# Editing a nanobody against a YCII-related protein

The target was a YCII-related domain-containing protein from Actinomycetes.

Target sequence: MAHHVVLYRYTDDVTARDDARADHRSYLSTLLDSGELLVSGPTNGSDGVGAMLIVNAESADRVAELLDVDPFATRGVIAERTILEYTVVFGSVG

Starting nanobody sequence: ELQLVESGGGLVQAGGSLTVSCAASGFSIRYEDMGWSRQAPGKERELVAGINFLGTTYYADTVKGRFTISRDNAKNTLYLQMNSLKPEDTAMYYCARARGEFFLPGTEFYWGQGTQVTVSG

In silico complex, binder last:
Amino acid sequence: MAHHVVLYRYTDDVTARDDARADHRSYLSTLLDSGELLVSGPTNGSDGVGAMLIVNAESADRVAELLDVDPFATRGVIAERTILEYTVVFGSVG
Amino acid sequence: ELQLVESGGGLVQAGGSLTVSCAASGFSIRYEDMGWSRQAPGKERELVAGINFLGTTYYADTVKGRFTISRDNAKNTLYLQMNSLKPEDTAMYYCARARGEFFLPGTEFYWGQGTQVTVSG
């Protein structure tokens, strides 16, 4: 089990993202309850709106499996996804 | 079809209290960011209270300490408890659903038809 940072950049299709948001939030709530999701929140940067998640899983491949079924993924809301193994040096997560 | 139906408005004396409610249909509010706005005659619409799907609240300075927003996800209903009402609170009150993240700049809202609150005295 290791922490993974996941970075999303969303597509420009705001309507599709708004339509999927409730189902996405419902899915992430199940991952929060299982302990697999530790952190999730929107980001707003020069590249537009996105998100950062911290996922606890045995591998990056497992993280990808968990996130591939997210309604944001299945409905094509995510333009880019980056998965990075992450080690806490200062502070804490979860 | 998505609907927001406000109720509970009316005439109340200054210093009094009133609760307005908003019944949502066609969607669940469970994972939605919701809010209340108001519009007085000749004034622009003002967002007075908000609550995100996790229960975090926002209040405009003009109502802070007097108004309380709450949600009942099981009844699919949003509430605004208004205490210590002033004549300046006279307005049409609209239920709102955020079309986006409540805390992000430029968030748009879907509005209901409104309920009139009139504060006399």
């Amino acid at each position: 089990m290791a922490h993974h940072v996941v970075l999303y950049r969303y597509t420009d299709d705001v309507t599709a993202r708004d339509d999927a948001r409730a189902d996405h939030r419902s899915y992430l709530s199940t991952l929060l309850d299982s302990g697999e999701l530790l952190v999730s929140g929107p980001t707003n940067g020069s590249d537009g709106v996105g998100a950062m998640l911290i996922v606890n899983a045995e591998s990056a491949d497992r993280v990808a499996e968990l996130l591939d079924v997210d309604p944001f993924a299945t409905r094509g809301v995510i333009a880019e996804r980056t998965i990075l193994e992450y080690t806490v040096v200062f502070g804490s997560v979860g | 079809e998505l609907q927001l139906v406000e109720s509970g408005g009316g005439l109340v004396q200054a210093g009094g209290s009133l609760t307005v409610s908003c019944a949502a249909s066609g969607f669940s509010i469970r994972y939605e960011d919701m809010g209340w706005s108001r519009q007085a005659p000749g004034k622009e619409r003002e967002l007075v209270a908000g609550i995100n799907f996790l229960g975090t609240t926002y209040y405009a300075d003009t109502v802070k300490g007097r108004f309380t927003i709450s949600r009942d996800n099981a009844k699919n209903t949003l509430y605004l408890q208004m205490n210590s009402l002033k004549p300046e609170d006279t307005a049409m009150y609209y239920c709102a659903r955020a079309r986006g993240e409540f805390f992000l700049p430029g968030t748009e809202f879907y509005w209901g038809q409104g309920t009139q609150v009139t504060v006399s005295g």

All structures and binding effects described here were computed, not measured.

## CDR1, CDR2 and the target's Arg25

Round 1 changed the nanobody's Tyr31 to Lys (numbering is sequential along each chain), and predicted affinity fell. Tyr31, in the CDR1 loop, had rested against Ala22, Arg25 and Ser26 on a target helix, its backbone hydrogen-bonded to Arg25. With lysine, the complex could not be modelled reliably. A thin, charged chain was probably a poor substitute for a broad ring. The starting design remained the template, the best design so far and the basis for the next edit.

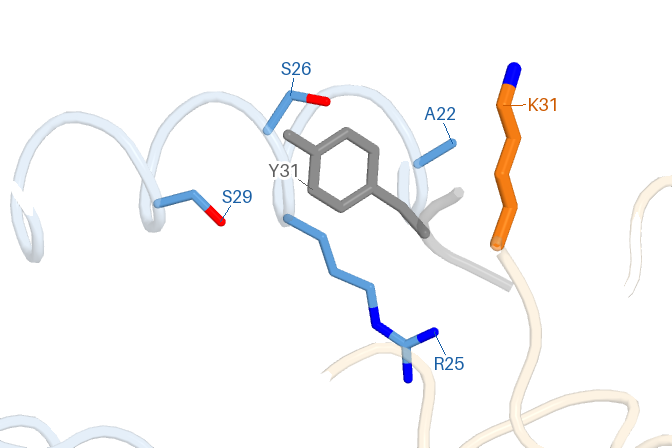
Tyr31 to Lys, with the old side chain in gray, the new one in orange and the target's Ala22, Arg25, Ser26 and Ser29 in blue. These views use one predicted model apiece and draw its polar contacts as dashes; only those that persist from model to model count as bonds in the text.

In round 2, Asp33 to Lys in CDR1 sent predicted affinity sharply down. The aspartate had formed a salt bridge with the target's Arg25, and the variant had no dependable binding position. The likely reason was the charge reversal, which replaced an attraction with a repulsion.

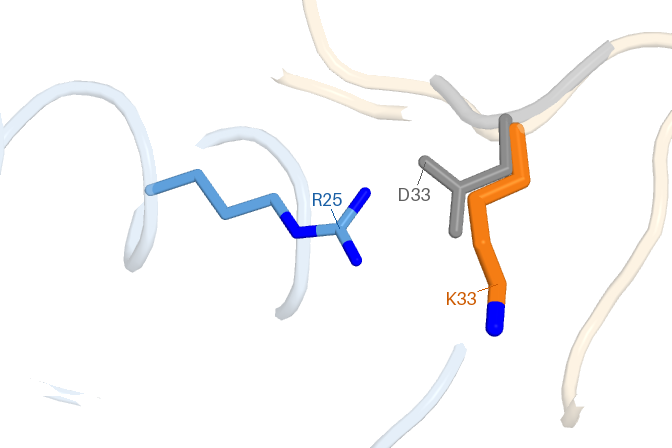
Asp33 to Lys beside the target's Arg25, with the variant laid onto the earlier design's pose.

Round 3 combined Phe53 to Trp with Glu101 to Lys, and predicted affinity fell steeply. Phe53, in CDR2, had leaned on the target's Arg25. Glu101, in CDR3, had formed salt bridges with the target's Arg21 and Arg25 and touched Pro42. Neither replacement could be placed with confidence. Extra bulk or a positive charge among arginines could have hurt, but the two effects could not be separated.

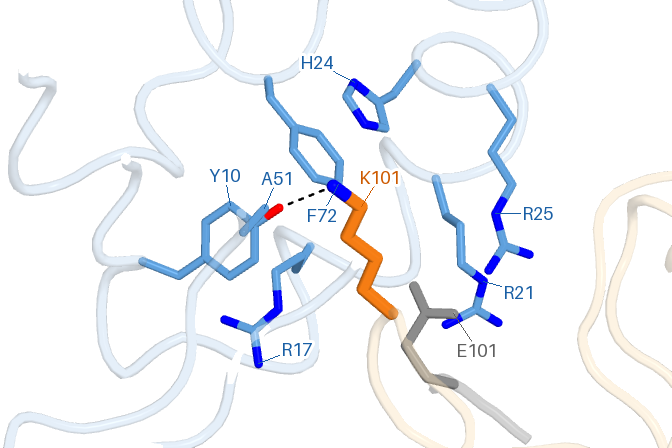
Glu101 to Lys among the target's Tyr10, Arg17, Arg21, His24, Arg25, Ala51 and Phe72.

Round 4 shortened two CDR1 side chains, Tyr31 to Ser and Glu32 to Ala, and lowered predicted affinity. No convincing complex emerged. Glu32 had only grazed the target's Ala22 and Arg25, so losing the well-packed tyrosine was the more plausible cause, although neither edit was tried alone.

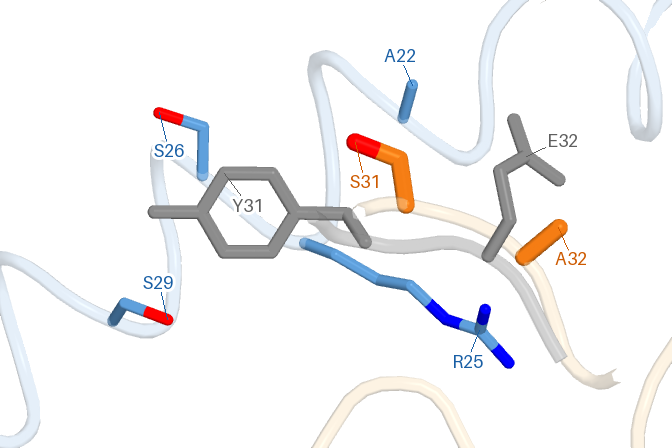
Tyr31 to Ser and Glu32 to Ala, facing the target's Ala22, Arg25, Ser26 and Ser29.

## The charged side chains of CDR3

With Glu101 to Tyr in round 5, predicted affinity held about level. Tyrosine kept the contact with the target's Pro42 but gave up both salt bridges, while the backbone of the nanobody's Gly100 gained a hydrogen bond to the target's Arg25. That bond may have compensated, or the bridges may have been worth little, since charged groups must shed water to pair. The template kept its glutamate.

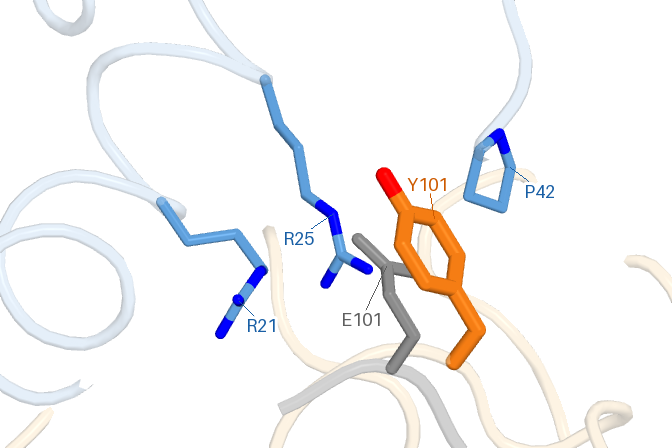
Glu101 to Tyr near the target's Arg21, Arg25 and Pro42.

Round 6, Arg99 to Ala, also left predicted affinity essentially unchanged. This CDR3 arginine had only brushed the target's Thr15, Asp18 and Arg21, and alanine still lightly touched the latter two. The long side chain apparently contributed little in this template, and the edit was not kept.

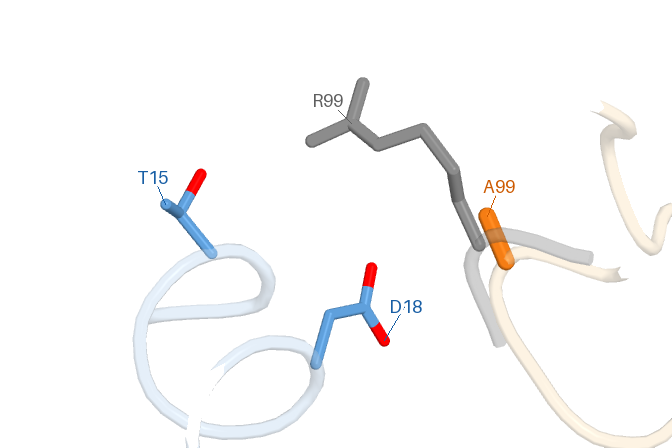
Arg99 to Ala opposite the target's Thr15 and Asp18.

## Around the target's Ala22 and Arg25

Round 7 paired Tyr31 to Lys with Leu104 to Arg, producing a large fall in predicted affinity. The ring that had covered the helix was gone, as was a CDR3 leucine in faint contact with Asn44 and Val49 on the target's strands. Because Tyr31 to Lys alone had cost less, the arginine probably added to the damage, though the modelled complex was too uncertain to show how.

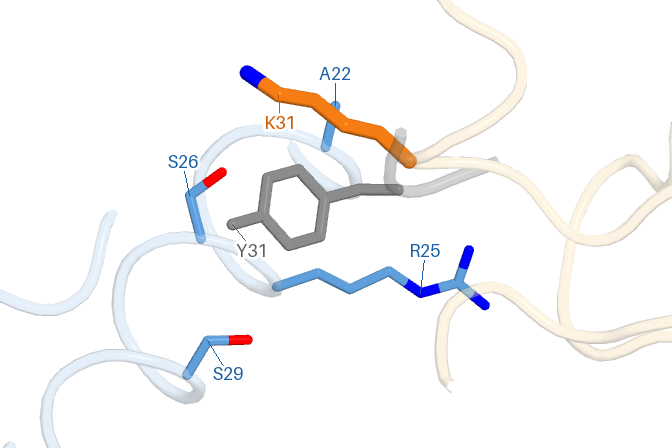
Tyr31 to Lys alongside the target's Ala22, Arg25, Ser26 and Ser29.

Asp33 to Ser and Arg99 to Tyr came together in round 8, and predicted affinity dropped a long way. The nanobody no longer settled into a clear position. Neutral serine could not reproduce the salt bridge to the target's Arg25, whereas Arg99 had had only marginal contacts to lose. That pointed toward position 33 without isolating it.

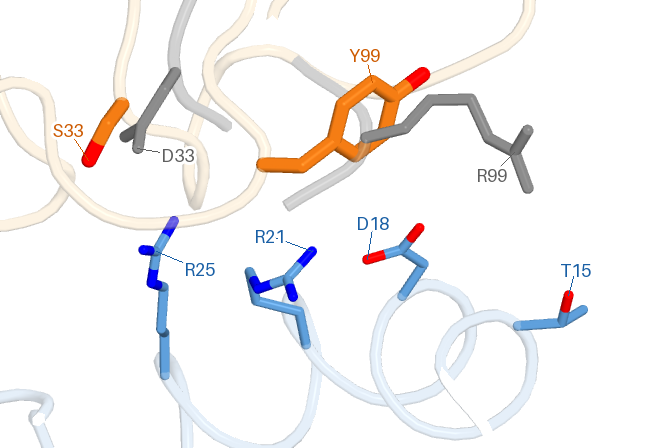
Arg99 to Tyr and Asp33 to Ser, with the target's Thr15, Asp18, Arg21 and Arg25.

Round 9 changed Phe53 to Tyr, and predicted affinity fell. Phenylalanine had lain against the target's Arg25, and adding a single hydroxyl left the binding geometry uncertain. A hydroxyl needs both room and a hydrogen-bond partner, and this spot may have lacked one or the other.

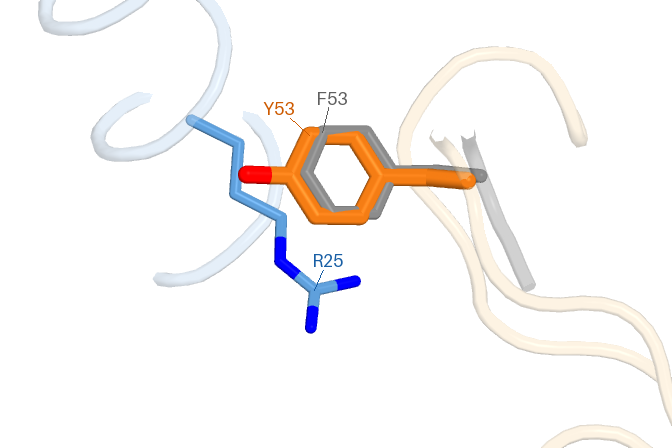
Phe53 to Tyr next to the target's Arg25.

Round 10 changed Glu32 to Phe, and predicted affinity rose. Where glutamate had hardly reached the helix, phenylalanine packed against the target's Arg21 and Ala22. A nonpolar ring plausibly suited alanine's methyl group and the hydrocarbon stem of arginine.

CDR3 adjusted too. Arg99 came to rest on the target's Val14, the Gly100 backbone hydrogen-bonded to the target's Asp18, and Glu101 traded its salt bridge with the target's Arg25 for one with Arg17. This design became the template.

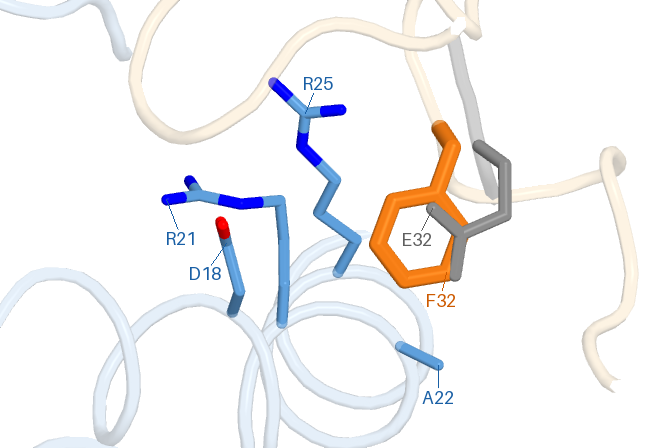
Glu32 to Phe, with the target's Asp18, Arg21, Ala22 and Arg25.

## Position 31 on the helix face

In round 11, Tyr31 to Leu cut predicted affinity sharply. Leucine retained the contact with the target's Ala22 and the backbone hydrogen bond to Arg25, but no longer packed against Arg25 or Ser26. CDR3 lost contacts with the target's Val14, Arg17 and Val49, while its Arg97 and Glu101 gained salt bridges to Asp18 and Arg25, respectively. Hydrophobicity alone seemed insufficient at position 31, where a flat ring covered more of the helix than a branched chain.

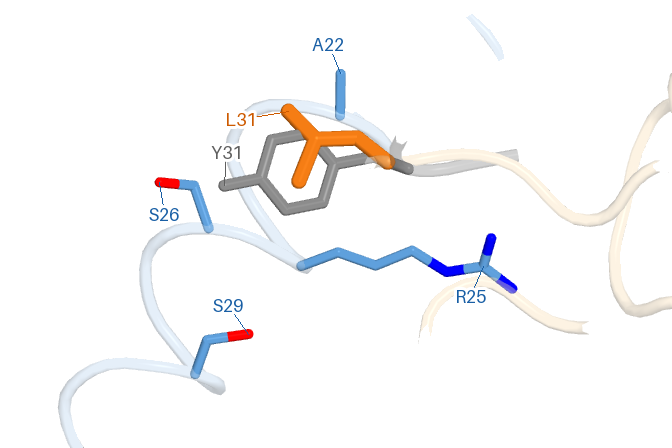
Tyr31 to Leu against the target's Ala22, Arg25, Ser26 and Ser29.

Tyr31 to Gly, in round 12, brought another steep fall in predicted affinity, and no trustworthy complex was found. Glycine could in principle still make the backbone hydrogen bond to the target's Arg25, but it offered no side chain to cover the helix and may have loosened the loop. Tyr31 stayed in the template.

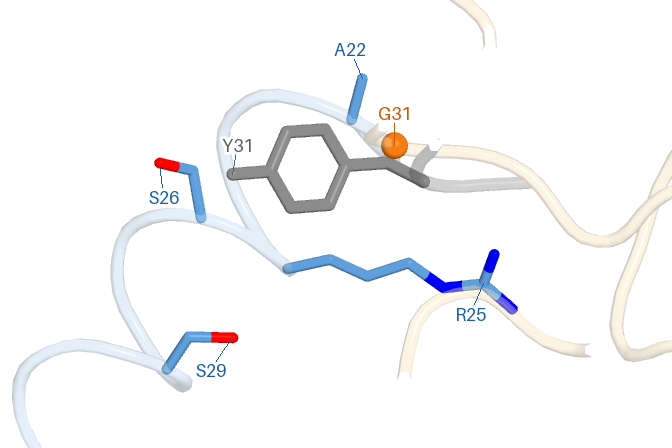
Tyr31 to Gly across from the target's Ala22, Arg25, Ser26 and Ser29.

## Position 99 near the target's Val14 and Asp18

Round 13 tried Arg99 to Tyr alone, and predicted affinity scarcely moved. In this template, arginine had packed against the target's Val14 and hydrogen-bonded to Thr15, whereas tyrosine lay against Asp18. That target aspartate also gained a salt bridge from the nanobody's Arg97 and lost its hydrogen bond with the Gly100 backbone. Gains and losses appeared to cancel, and the template was unchanged.

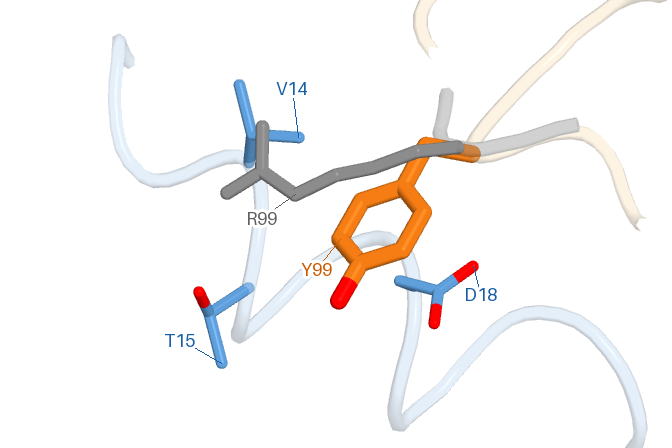
Arg99 to Tyr beside the target's Val14, Thr15 and Asp18.

When round 14 changed Arg99 to Gln, predicted affinity declined. Glutamine only skimmed the target's Val14 and Asp18, the hydrogen bond to Thr15 disappeared, and the nanobody's Leu104 lost its packing against the target's Asn44. Unlike tyrosine, glutamine seemed to offer little in exchange. Alanine had been tolerated earlier, but in a template where Arg99 had not yet formed these contacts. The arginine stayed.

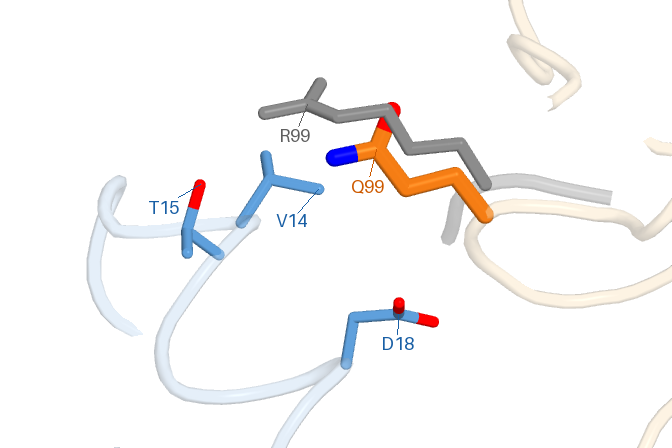
Arg99 to Gln near the target's Val14, Thr15 and Asp18.

## The helix face and the neighbouring strands

Round 15 combined Tyr31 to Trp with Leu104 to Thr, and predicted affinity increased. Tryptophan preserved the tyrosine's contacts and reached further along the target helix to Ser29. Threonine gave up the leucine's packing against the target's Asn44 and Val49 and merely grazed Pro42.

Elsewhere in CDR3, Arg97 formed a salt bridge with the target's Asp18, Arg99 shifted from the target's Val14 onto Asp18, and Gly100 lost its hydrogen bond there. Glu101 switched from the target's Arg17 back to Arg25. The wider ring was a plausible source of the gain, but neither edit was isolated. Both entered the template.

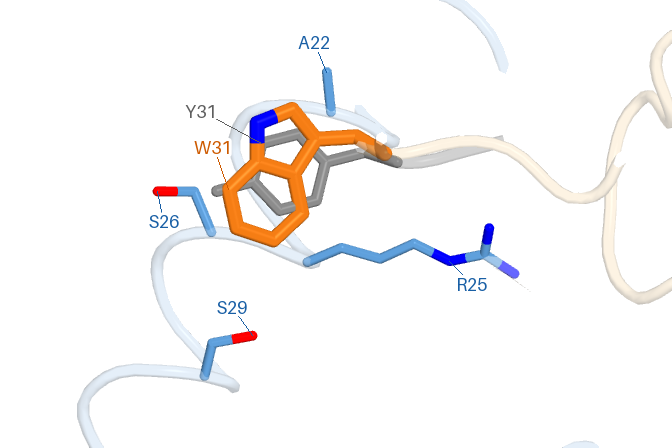
Tyr31 to Trp, with the target's Ala22, Arg25, Ser26 and Ser29.

Round 16 combined Phe53 to Tyr with Gly100 to Trp, and predicted affinity fell heavily. The variant could not be positioned reliably. Tyrosine at 53, beside the target's Arg25, had already been unfavorable alone. Gly100 had lightly touched the target's Asp18, Arg21 and Arg25, and a bulky replacement may have crowded them or distorted the loop. Neither edit was kept.

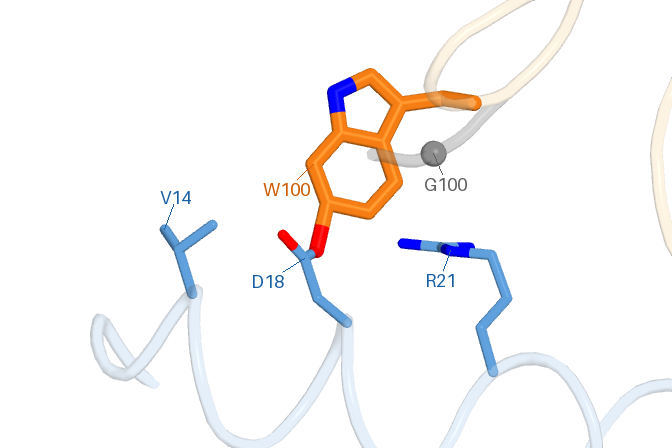
Gly100 to Trp opposite the target's Val14, Asp18 and Arg21.

After Glu101 to Val in round 17, predicted affinity stayed about the same. Valine maintained the packing against the target's Pro42 without the salt bridges to Arg21 and Arg25, and the nanobody's Trp31 slipped off the target's Ser29. As with tyrosine earlier, the negative charge at 101 looked dispensable. The template retained Glu101.

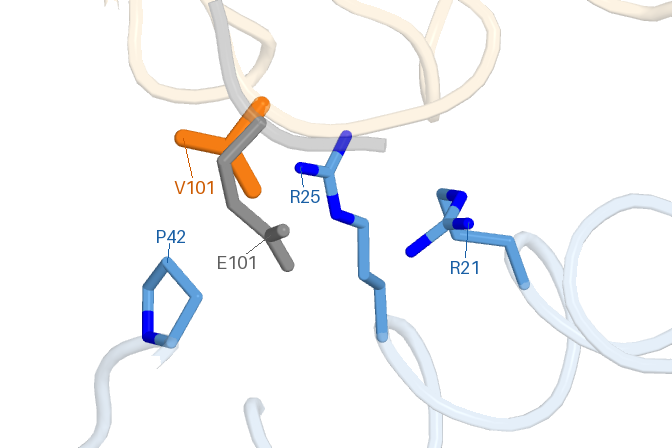
Glu101 to Val alongside the target's Arg21, Arg25 and Pro42.

Round 18, Trp31 to Gln, greatly reduced predicted affinity. Tryptophan had spanned the target helix from Ala22 to Ser29, while glutamine yielded no credible arrangement of the two proteins. Like the other nonaromatic residues tried here, it presumably lacked the necessary flat surface, and the edit was dropped.

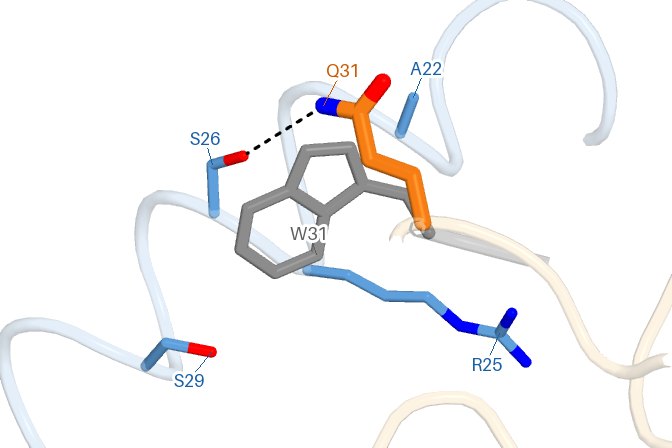
Trp31 to Gln, facing the target's Ala22, Arg25, Ser26 and Ser29.

Round 19, Thr104 to Phe, raised predicted affinity. Threonine had scarcely reached the target's Pro42, but phenylalanine lay across Pro42, Thr43, Asn44 and Val49. The larger, nonpolar side chain probably buried strand surface, including the proline and valine, that threonine had left exposed. This edit was kept.

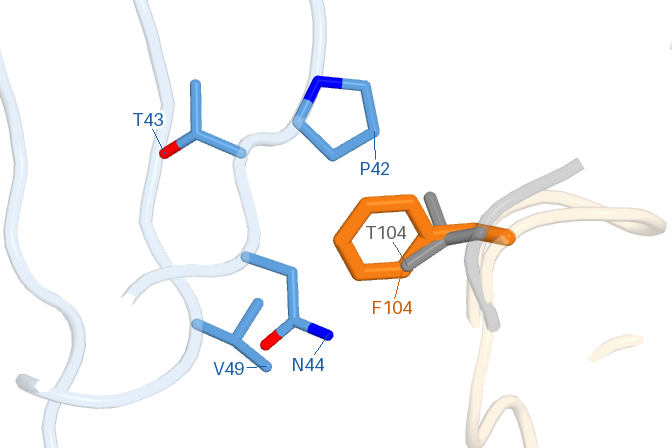
Thr104 to Phe, with the target's Pro42, Thr43, Asn44 and Val49.

## The whole interface

The design from round 19 was the best overall, with predicted affinity far above that of the starting nanobody and a confidently modelled interface. Its net edits were Tyr31 to Trp, Glu32 to Phe and Leu104 to Phe, the last by way of threonine.

Final nanobody sequence: ELQLVESGGGLVQAGGSLTVSCAASGFSIRWFDMGWSRQAPGKERELVAGINFLGTTYYADTVKGRFTISRDNAKNTLYLQMNSLKPEDTAMYYCARARGEFFFPGTEFYWGQGTQVTVSG

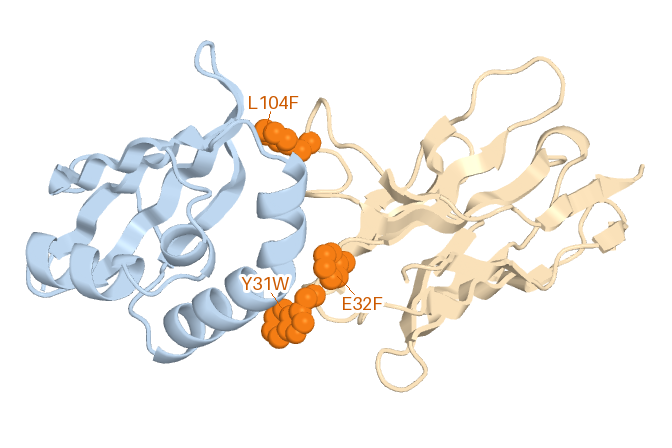
The final complex, with the target in pale blue, the nanobody in pale orange and the side chains that differ from the start as orange spheres.

The predictions favored aromatic side chains on two parts of the target. On the helix, they favored a large ring at nanobody position 31, with tryptophan in the best design, and phenylalanine at 32 against the target's Arg21 and Ala22. On the strands around the target's Pro42 and Val49, they preferred phenylalanine to threonine at nanobody position 104.

The target's Arg25 was the hub of the modelled interface, packed by the nanobody's Trp31 and Phe53 and salt-bridged by Asp33 and Glu101. The predictions supported keeping the acid at 33 and the unsubstituted ring at 53, while 101 accepted neutral residues that still reached the target's Pro42. The nanobody's Arg97 and Arg99 both paired with the target's Asp18 in the final model, although tyrosine at 99 had served about as well in an earlier template.

Above all, the predictions argued against a nonaromatic residue at 31 and a positive charge at 33. They also disfavored tyrosine at 53 and glutamine at 99. Serine at 33, tryptophan at 53 or 100, lysine at 101 and arginine at 104 were suspect too, though each appeared only alongside another edit.